Substitutions in a nanobody modelled against a Paenibacillus LysR-family regulator

The starting design was a 120-residue nanobody (VHH) that could not be placed on its target with any confidence. That target was a LysR-family helix-turn-helix regulatory protein from an unclassified Paenibacillus, possibly just one domain of it.

Target: MEHRLLEYFLAVCEELHFTKAAEKLGISQPTLSQQIRLLENRVGSPLFQRIGKKVYVTEAGEILLKHSRNMFHELDQAQAAINEIQGMQRGRLRIGFCSG

Starting design: QVQLQESGGGSVQAGGSLRLSCVASGSISGIDDADWYRQAPGKQRELVAGIDEDDSTNYGDFVKGRFTISRDNAKNTVYLQMDSLKPEDTAVYYCAAVFPSEDGIGVIYWGHGTQVTVSS

Co-folded model of the target and the binder:
């Protein structure tokens, strides 16, 4: 499952409005709609449902939302840990870490 | 783990009345929006009535003032009062309700449906 499709999905969940989400993402609304449809086909279930004038997240969408947020959180934590190693390595090299 | 259960369906004569109830159970913090839908054999599901979090209501054109949607959030229940029933109202009636998730995102859930049959 592509990382970008999940980013688009999260943006729609946040805005619950396809045009507003597309604007925030810097892409066209038809492009966003097509990408969400692709994601829905890949998971095998609708993730959003239009009721009247409003867009809602389905039960499948809620499941994907929870797991997608956990995944991005883990990626953020990994990046933060890598940044701390780089900061420590940079500090060691300046203070006397002689690797040659 | 939100579950919706419809009740109050059954058979009535044309001109009669029924009151449908939709009770929500599970980890619930209140109902944001709720709708009643119906589906007759061979037809697509259609909106009967909706009520939003501000108690604003809307109805399908075919209702023509005969039905009234309401709710009691203290009981996590949505009602559909159906008066002046016609044979054309025969269908399975479904409750759909929106609840906020932990993150405040509205998630829609569906009940299993209750049969309404109106005889001539």
């Amino acid at each position: 499952m592509e990382h970008r499709l999940l980013e688009y999905f999260l943006a729609v969940c946040e805005e619950l409005h396809f045009t507003k989400a597309a604007e925030k993402l810097g892409i066209s609304q038809p492009t966003l709609s097509q990408q969400i449809r692709l994601l829905e086909n890949r998971v095998g279930s609708p993730l959003f449902q239009r009721i009247g004038k409003k867009v809602y997240v389905t039960e499948a969408g809620e499941i994907l939302l929870k797991h997608s947020r956990n995944m991005f959180h883990e990626l953020d934590q990994a990046q933060a840990a890598i940044n701390e190693i780089q900061g420590m390595q940079r500090g060691r090299l300046r203070i006397g870490f002689c690797s040659g | 783990q939100v579950q919706l259960q419809e009740s109050g369906g059954g058979s009535v004569q044309a001109g009669g009345s029924l009151r449908l109830s939709c009770v929500a159970s599970g980890s619930i913090s209140g109902i944001d929006d709720a709708d009643w839908y119906r589906q007759a054999p061979g037809k697509q599901r259609e909106l009967v009535a909706g009520i939003d979090e501000d108690d604003s209501t809307n109805y399908g054109d075919f209702v023509k003032g005969r039905f009234t949607i309401s709710r009691d959030n203290a009981k996590n229940t949505v009602y559909l009062q159906m008066d002046s029933l016609k044979p054309e109202d025969t269908a399975v009636y479904y409750c759909a309700a929106v609840f906020p998730s932990e993150d405040g995102i509205g998630v829609i859930y569906w009940g299993h449906g209750t049969q309404v049959t109106v005889s001539s």

All structures here were predicted, and the effect of each change was inferred from those predictions rather than measured. Each candidate was made from, and compared with, the best design so far, called the reference. Substitutions always belong to the binder, and numbering runs sequentially along each chain, not by an antibody scheme.

1. The first candidate carried G106P+I108V in CDR3, where neither original residue had contacts that could be assigned. It was predicted to outperform the starting design and became the reference. P106 now lay against target L16 and Y56, while V108 met target Q49, I51 and Y56 and formed a backbone-to-backbone hydrogen bond with V57, in a target strand. Proline may have stiffened the loop and valine suited the strand-like pairing, but their contributions were not separated.

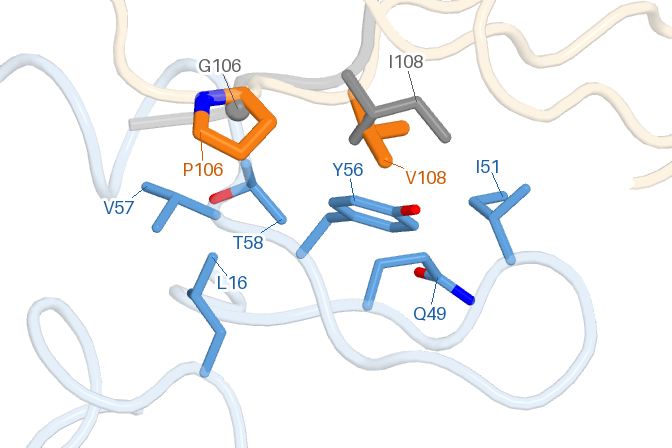
G106P+I108V near target L16, I51, Y56 and V57, with old side chains gray, new ones orange and target residues blue. Here and below, any dashes link polar atoms that lie close in one sampled model; the text counts only contacts that most of the models share.

2. S101Q+P106R changed a CDR3 serine resting on target E62 and the proline against L16 and Y56. Predicted binding was severely impaired, and the reference stood. The complex no longer had a reliable arrangement. A flexible, charged arginine probably suited that hydrophobic patch poorly, though the longer glutamine could also have contributed.

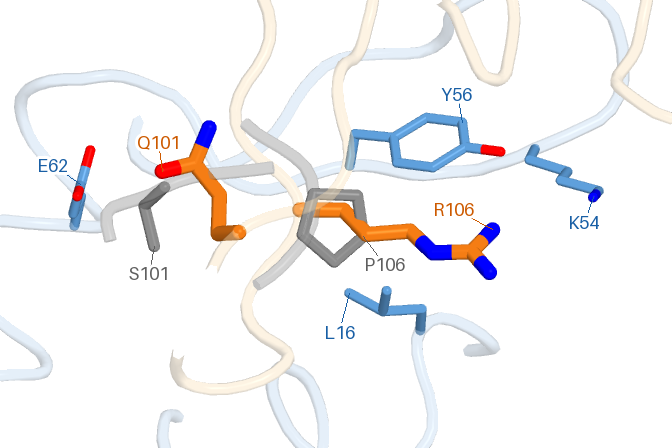
S101Q+P106R with target L16, K54, Y56 and E62.

3. D103L replaced a CDR3 aspartate that only grazed target R69. The model indicated a gain in affinity, and the substitution was kept. L103 settled against E62, L65 and K66 on a target helix, and its backbone hydrogen-bonded to R69. Leucine plausibly covered L65 and the aliphatic stems of its charged neighbours better than a carboxylate could. The gain came despite losing binder Y37's hydrogen bond to the target R50 backbone and binder V107's contact with target E59.

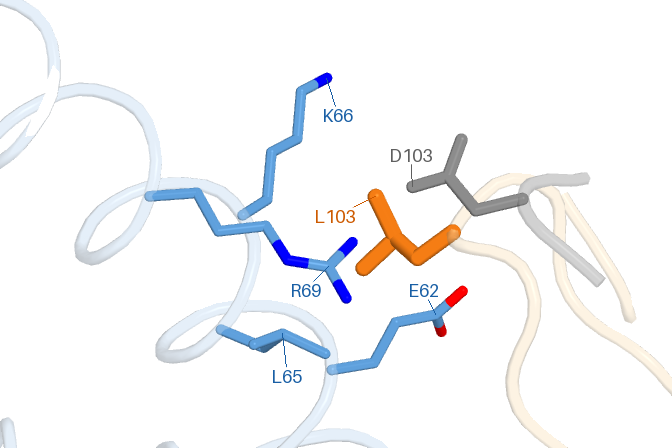
D103L with target E62, L65, K66 and R69.

4. V98T+L103K altered the CDR3 valine touching target I51 and Y56, and the leucine on the target helix. The binder bearing them fell far short of the reference in prediction and was dropped. Its position on the target became uncertain. Both substitutions added polarity at nonpolar contacts, and the lysine would have approached the target's positive K66 and R69, so either could have been responsible.

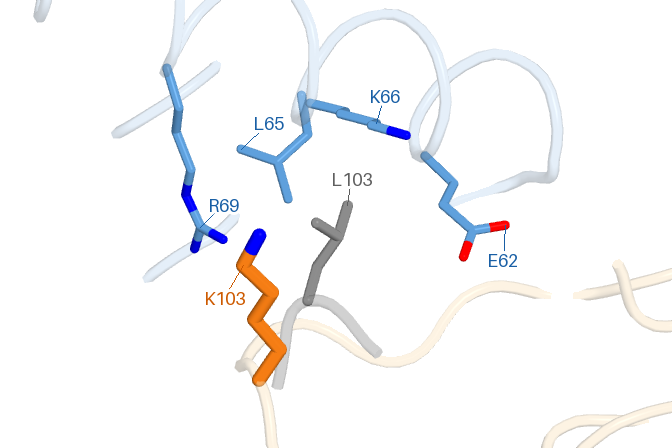
L103K, laid onto the earlier design's pose, with target E62, L65, K66 and R69.

5. D35M+V108Y replaced a CDR1 aspartate against target I51 and the valine that touched Q49, I51, Y56 and T58 while pairing with V57. Modelled binding was greatly weakened, leaving the reference unchanged. No dependable binding geometry emerged. Both new side chains were larger, and I suspect crowding around target I51.

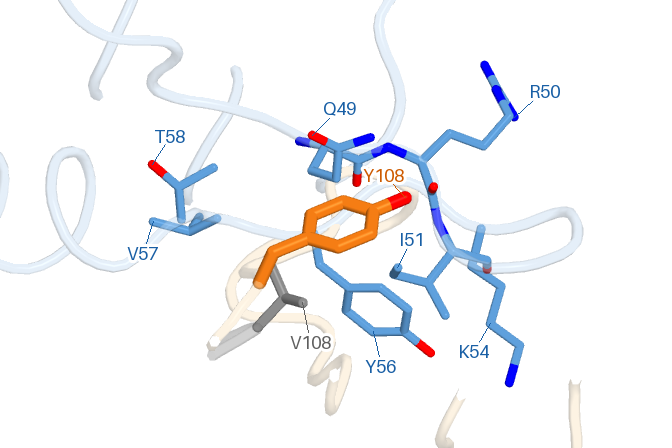
V108Y, laid onto the earlier design's pose, with target Q49, I51, Y56, V57 and T58.

6. In CDR3, F99L+I105V changed a phenylalanine with no persistent target contact and an isoleucine touching target V57 and L65. Affinity was predicted to rise, and this candidate became the reference. L99 also stayed clear of the target, and V105 retained only L65. The contacts did not explain the gain; the smaller side chains may have eased the loop's conformation.

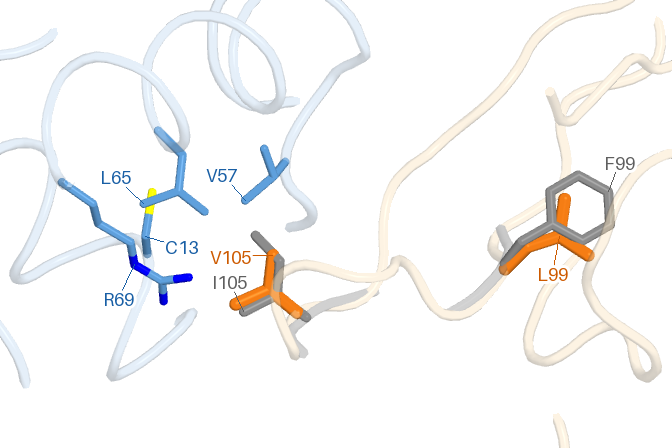
F99L+I105V with target C13, V57, L65 and R69.

7. V98M+V107K replaced two CDR3 valines, the first against target I51 and Y56, the second against V57 and E62. This binder was predicted to underperform the reference badly and was discarded. The model could no longer seat it convincingly. Although lysine might have complemented target E62, both substitutions traded compact, β-branched side chains for long, flexible ones that may have fitted poorly.

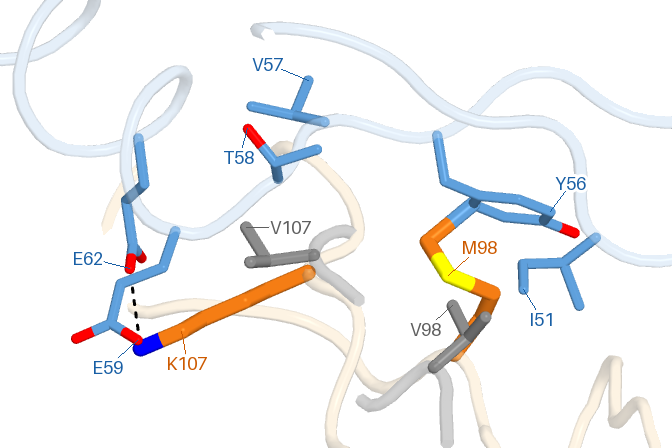
V98M+V107K with target I51, Y56, V57, E59 and E62.

8. V108I+Y109F changed the strand-pairing valine, then touching target I51 and Y56, and a CDR3 tyrosine that lay on target E59 and hydrogen-bonded to E62. Predicted binding was impaired, so neither was kept. I108 preserved the pairing with target V57 and touched Q49, I51 and T58, but not Y56. F109 stayed on E59 but lacked the hydroxyl to bond with E62. Either loss could have accounted for the decline.

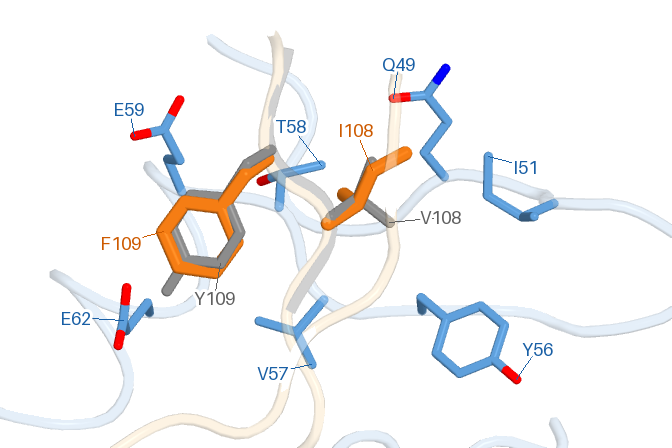
V108I+Y109F with target Q49, I51, Y56, V57, E59 and E62.

9. V107I+V108K replaced the valine on target V57 and E62 and its neighbour on I51 and Y56. A large loss in affinity was predicted, and the reference held. The binder had no trustworthy placement. Putting a charge against a hydrophobic strand face seemed the likelier cause, although the milder isoleucine was not tested alone.

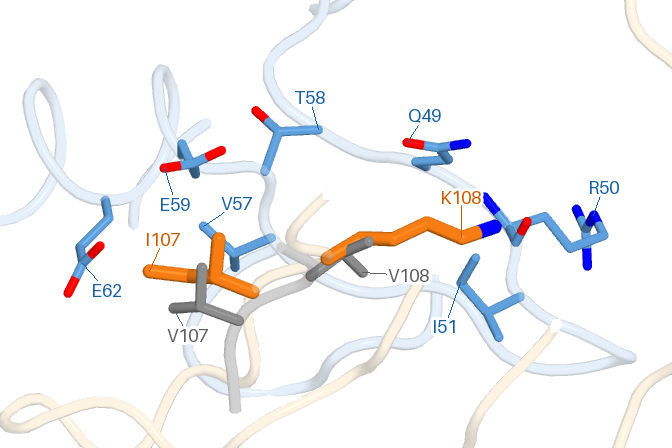
V107I+V108K, laid onto the earlier design's pose, with target Q49, I51, V57, E59 and E62.

10. E53K+L103F+Y109G changed the CDR2 glutamate salt-bridged to target K54, the leucine on E62, L65 and K66, and the tyrosine engaging E59 and E62. The candidate fared far worse than the reference in the model and was set aside. K53 scarcely reached target K54, now a like charge, and G109 made no lasting contact. F103 kept K66 and the backbone bond to R69 but lost E62 and L65. All three losses plausibly mattered.

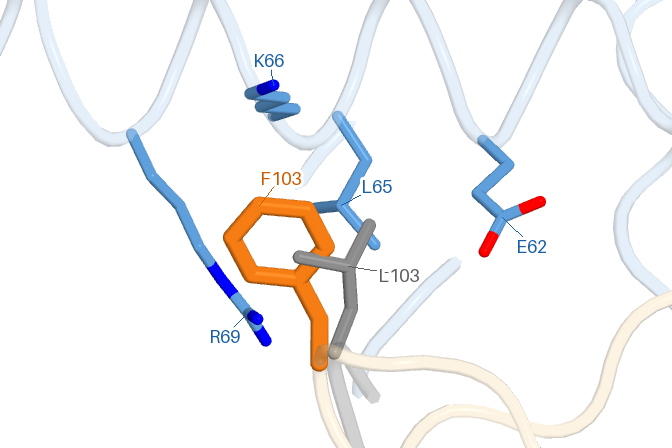
L103F with target E62, L65, K66 and R69.

11. I28D+N58D introduced aspartates in CDR1 and CDR2, at positions without a steady hold on the target. Predicted binding improved, and both were carried forward. Neither aspartate engaged the target, but binder S101 gained a hydrogen bond to target E62. Any benefit was presumably indirect.

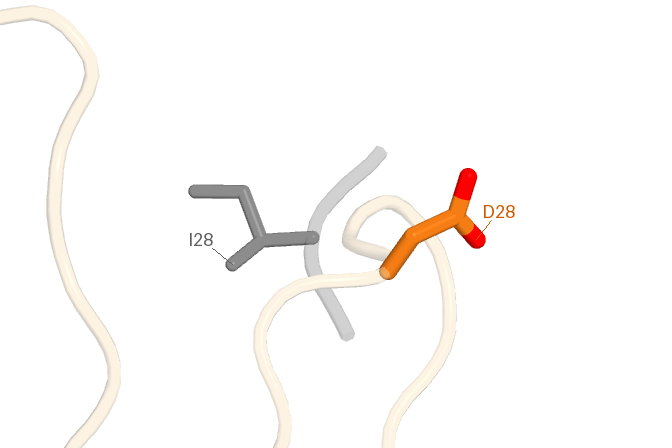
I28D, with no target residue close enough to be drawn.

12. E53Q+P106T+V108A changed the binder's salt-bridge partner for target K54, the proline on L16 and Y56, and the valine on I51, Y56 and T58. Modelled affinity dropped steeply, and the reference remained. Q53 only brushed target K54, and T106 kept Y56 but lost L16. A108 touched Q49 and I51 and still paired with V57, suggesting that the backbone bond could not make up for the lost charge pairing and thinner packing.

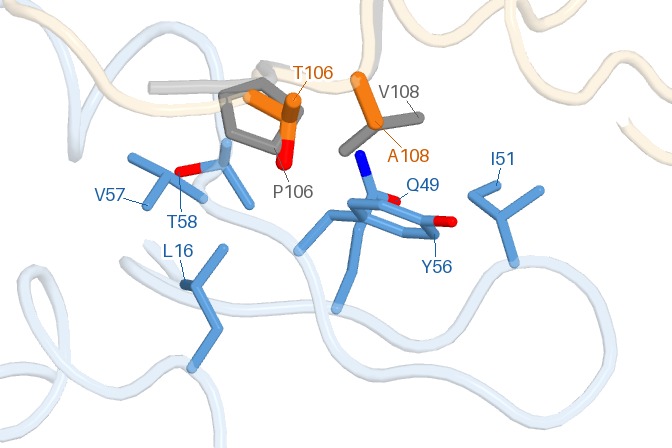
P106T+V108A with target L16, Q49, I51, Y56 and V57.

13. S56D+E102D changed a CDR2 serine and a CDR3 glutamate, neither in sustained contact with the target. The candidate was predicted to perform much like the reference and did not replace it. D56 remained out of contact, while D102 sat near target E62. That meeting of like charges apparently cost little, unless S56D offset it.

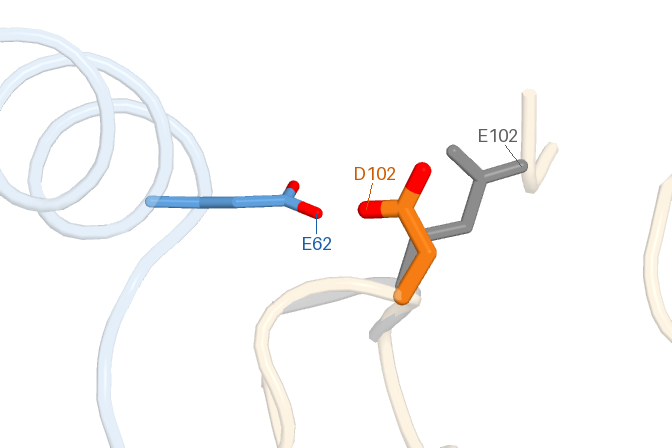
E102D with target E62.

14. D33Y+L103F replaced the leucine on the target helix and a CDR1 aspartate that salt-bridged to target K54 and both hydrogen-bonded to and rested against Y56. Predicted binding was strongly impaired, and the pair was rejected. Y33 touched only target I51, and F103 lay on L65, K66 and R69 without the backbone bond. Binder V105 regained target V57, but binder D35 and V98 left I51 and S101 lost its bond to E62. The bulky rings may have shifted the interface while removing its polar anchors.

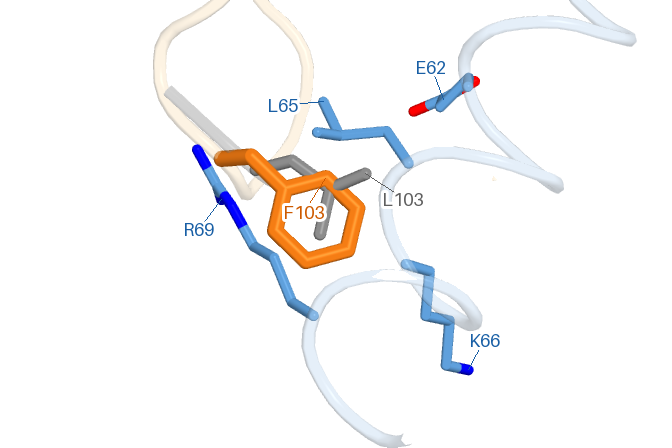
L103F with target E62, L65, K66 and R69.

15. D55G+P100E+E102D changed one CDR2 and two CDR3 residues, none with a stable target contact. The prediction showed a gain in affinity, making this the reference. G55 and E100 did not engage the target, and D102 again approached target E62. Since E102D had brought no evident gain alongside S56D, altered loop flexibility at 55 or 100 was a possible cause, but the contacts offered no explanation.

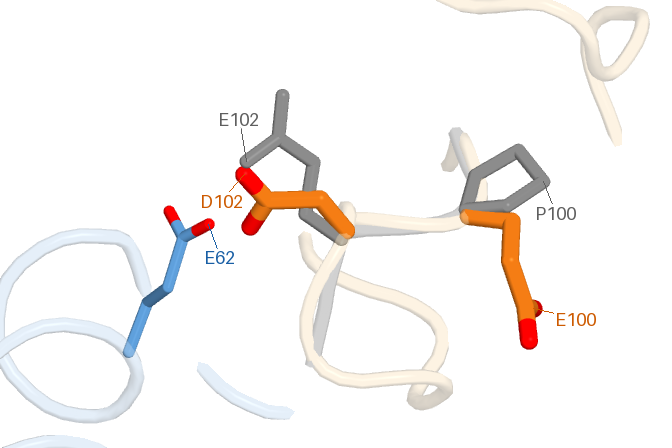
P100E+E102D with target E62.

16. D32M+V107F replaced a CDR1 aspartate at the fringe of target Y56 and the valine now nestled among V57, T58, E59 and E62. This binder was predicted to underperform the reference by a wide margin and was not retained. M32 remained peripheral. F107 kept target V57 and E62 but exchanged T58 and E59 for L65, while binder S101, D102 and L103 drew back from E62. The ring probably wedged the loop away from the helix.

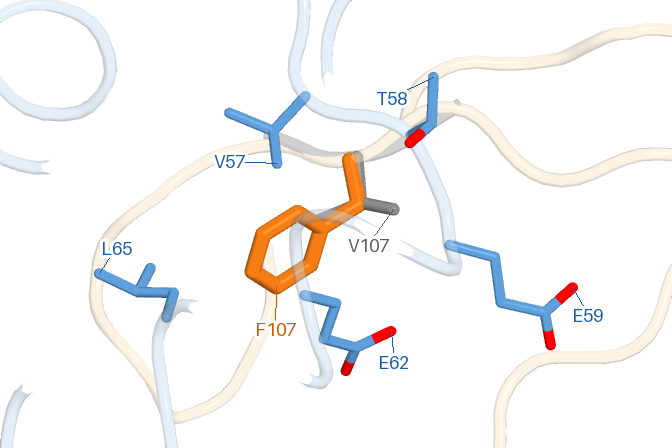
V107F with target V57, T58, E59, E62 and L65.

17. D35G+V98I changed two residues touching target I51, the valine also contacting Y56. Modelled binding was weakened, and the reference stayed. G35 lost contact, I98 kept only Y56, and binder D33 no longer packed against Y56. Binder P106 gained a backbone bond with target V57, V108 reached T58 and D102 left E62, but these apparently did not compensate for the reduced cover of I51.

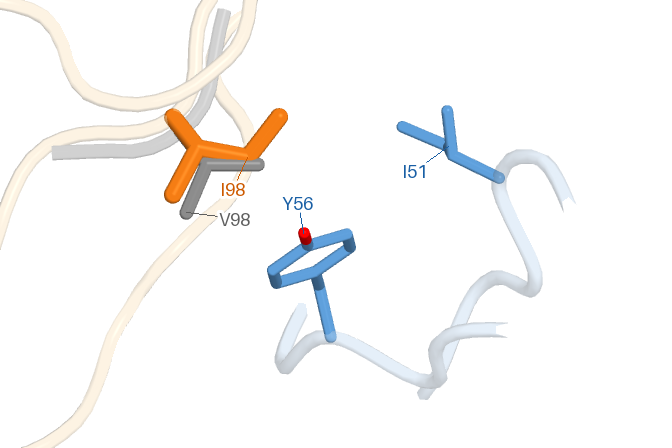
V98I with target I51 and Y56.

The best design overall was candidate 15, which had a confidently modelled interface and was predicted to bind far better than the start. It carried I28D+D55G+N58D+F99L+P100E+E102D+D103L+I105V+G106P+I108V.

Final design: QVQLQESGGGSVQAGGSLRLSCVASGSDSGIDDADWYRQAPGKQRELVAGIDEDGSTDYGDFVKGRFTISRDNAKNTVYLQMDSLKPEDTAVYYCAAVLESDLGVPVVYWGHGTQVTVSS

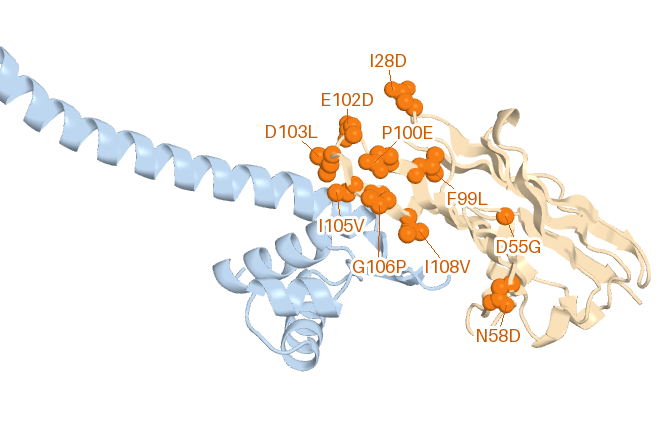
The whole final complex, with the target pale blue, the binder pale orange and side chains that differ from the start as orange spheres.

The predictions favored a CDR3 spanning the target's strand face and adjacent helix with modestly sized hydrophobic side chains. On the strand side, that meant binder V98 and V108 against target I51 and Y56, the V108 backbone paired with V57, and P106 over L16 and Y56. Toward the helix, it meant binder V107 among target V57, T58, E59 and E62, V105 on L65, and L103 across E62, L65 and K66 with its backbone bonded to R69. D103L was the only substitution tested alone.

Around this core, the models favored acidic binder D33 at target K54 and Y56, D35 against I51, and hydroxyl-bearing S101 and Y109 bonded to E62. Binder framework W110 added hydrogen bonds to target Q49 and E59. Binder E53 bridged to target K54 in earlier references and seemed worth keeping acidic, although that bridge was not evident in the final model.

The predictions disfavored candidates with positive charges at binder 103 or 106 to 108, aromatic rings at 103, 107 or 108, or any tested departure from valine at 98, 107 or 108 once the interface had formed. Those substitutions all came in combinations, so the individual preferences remain inferences.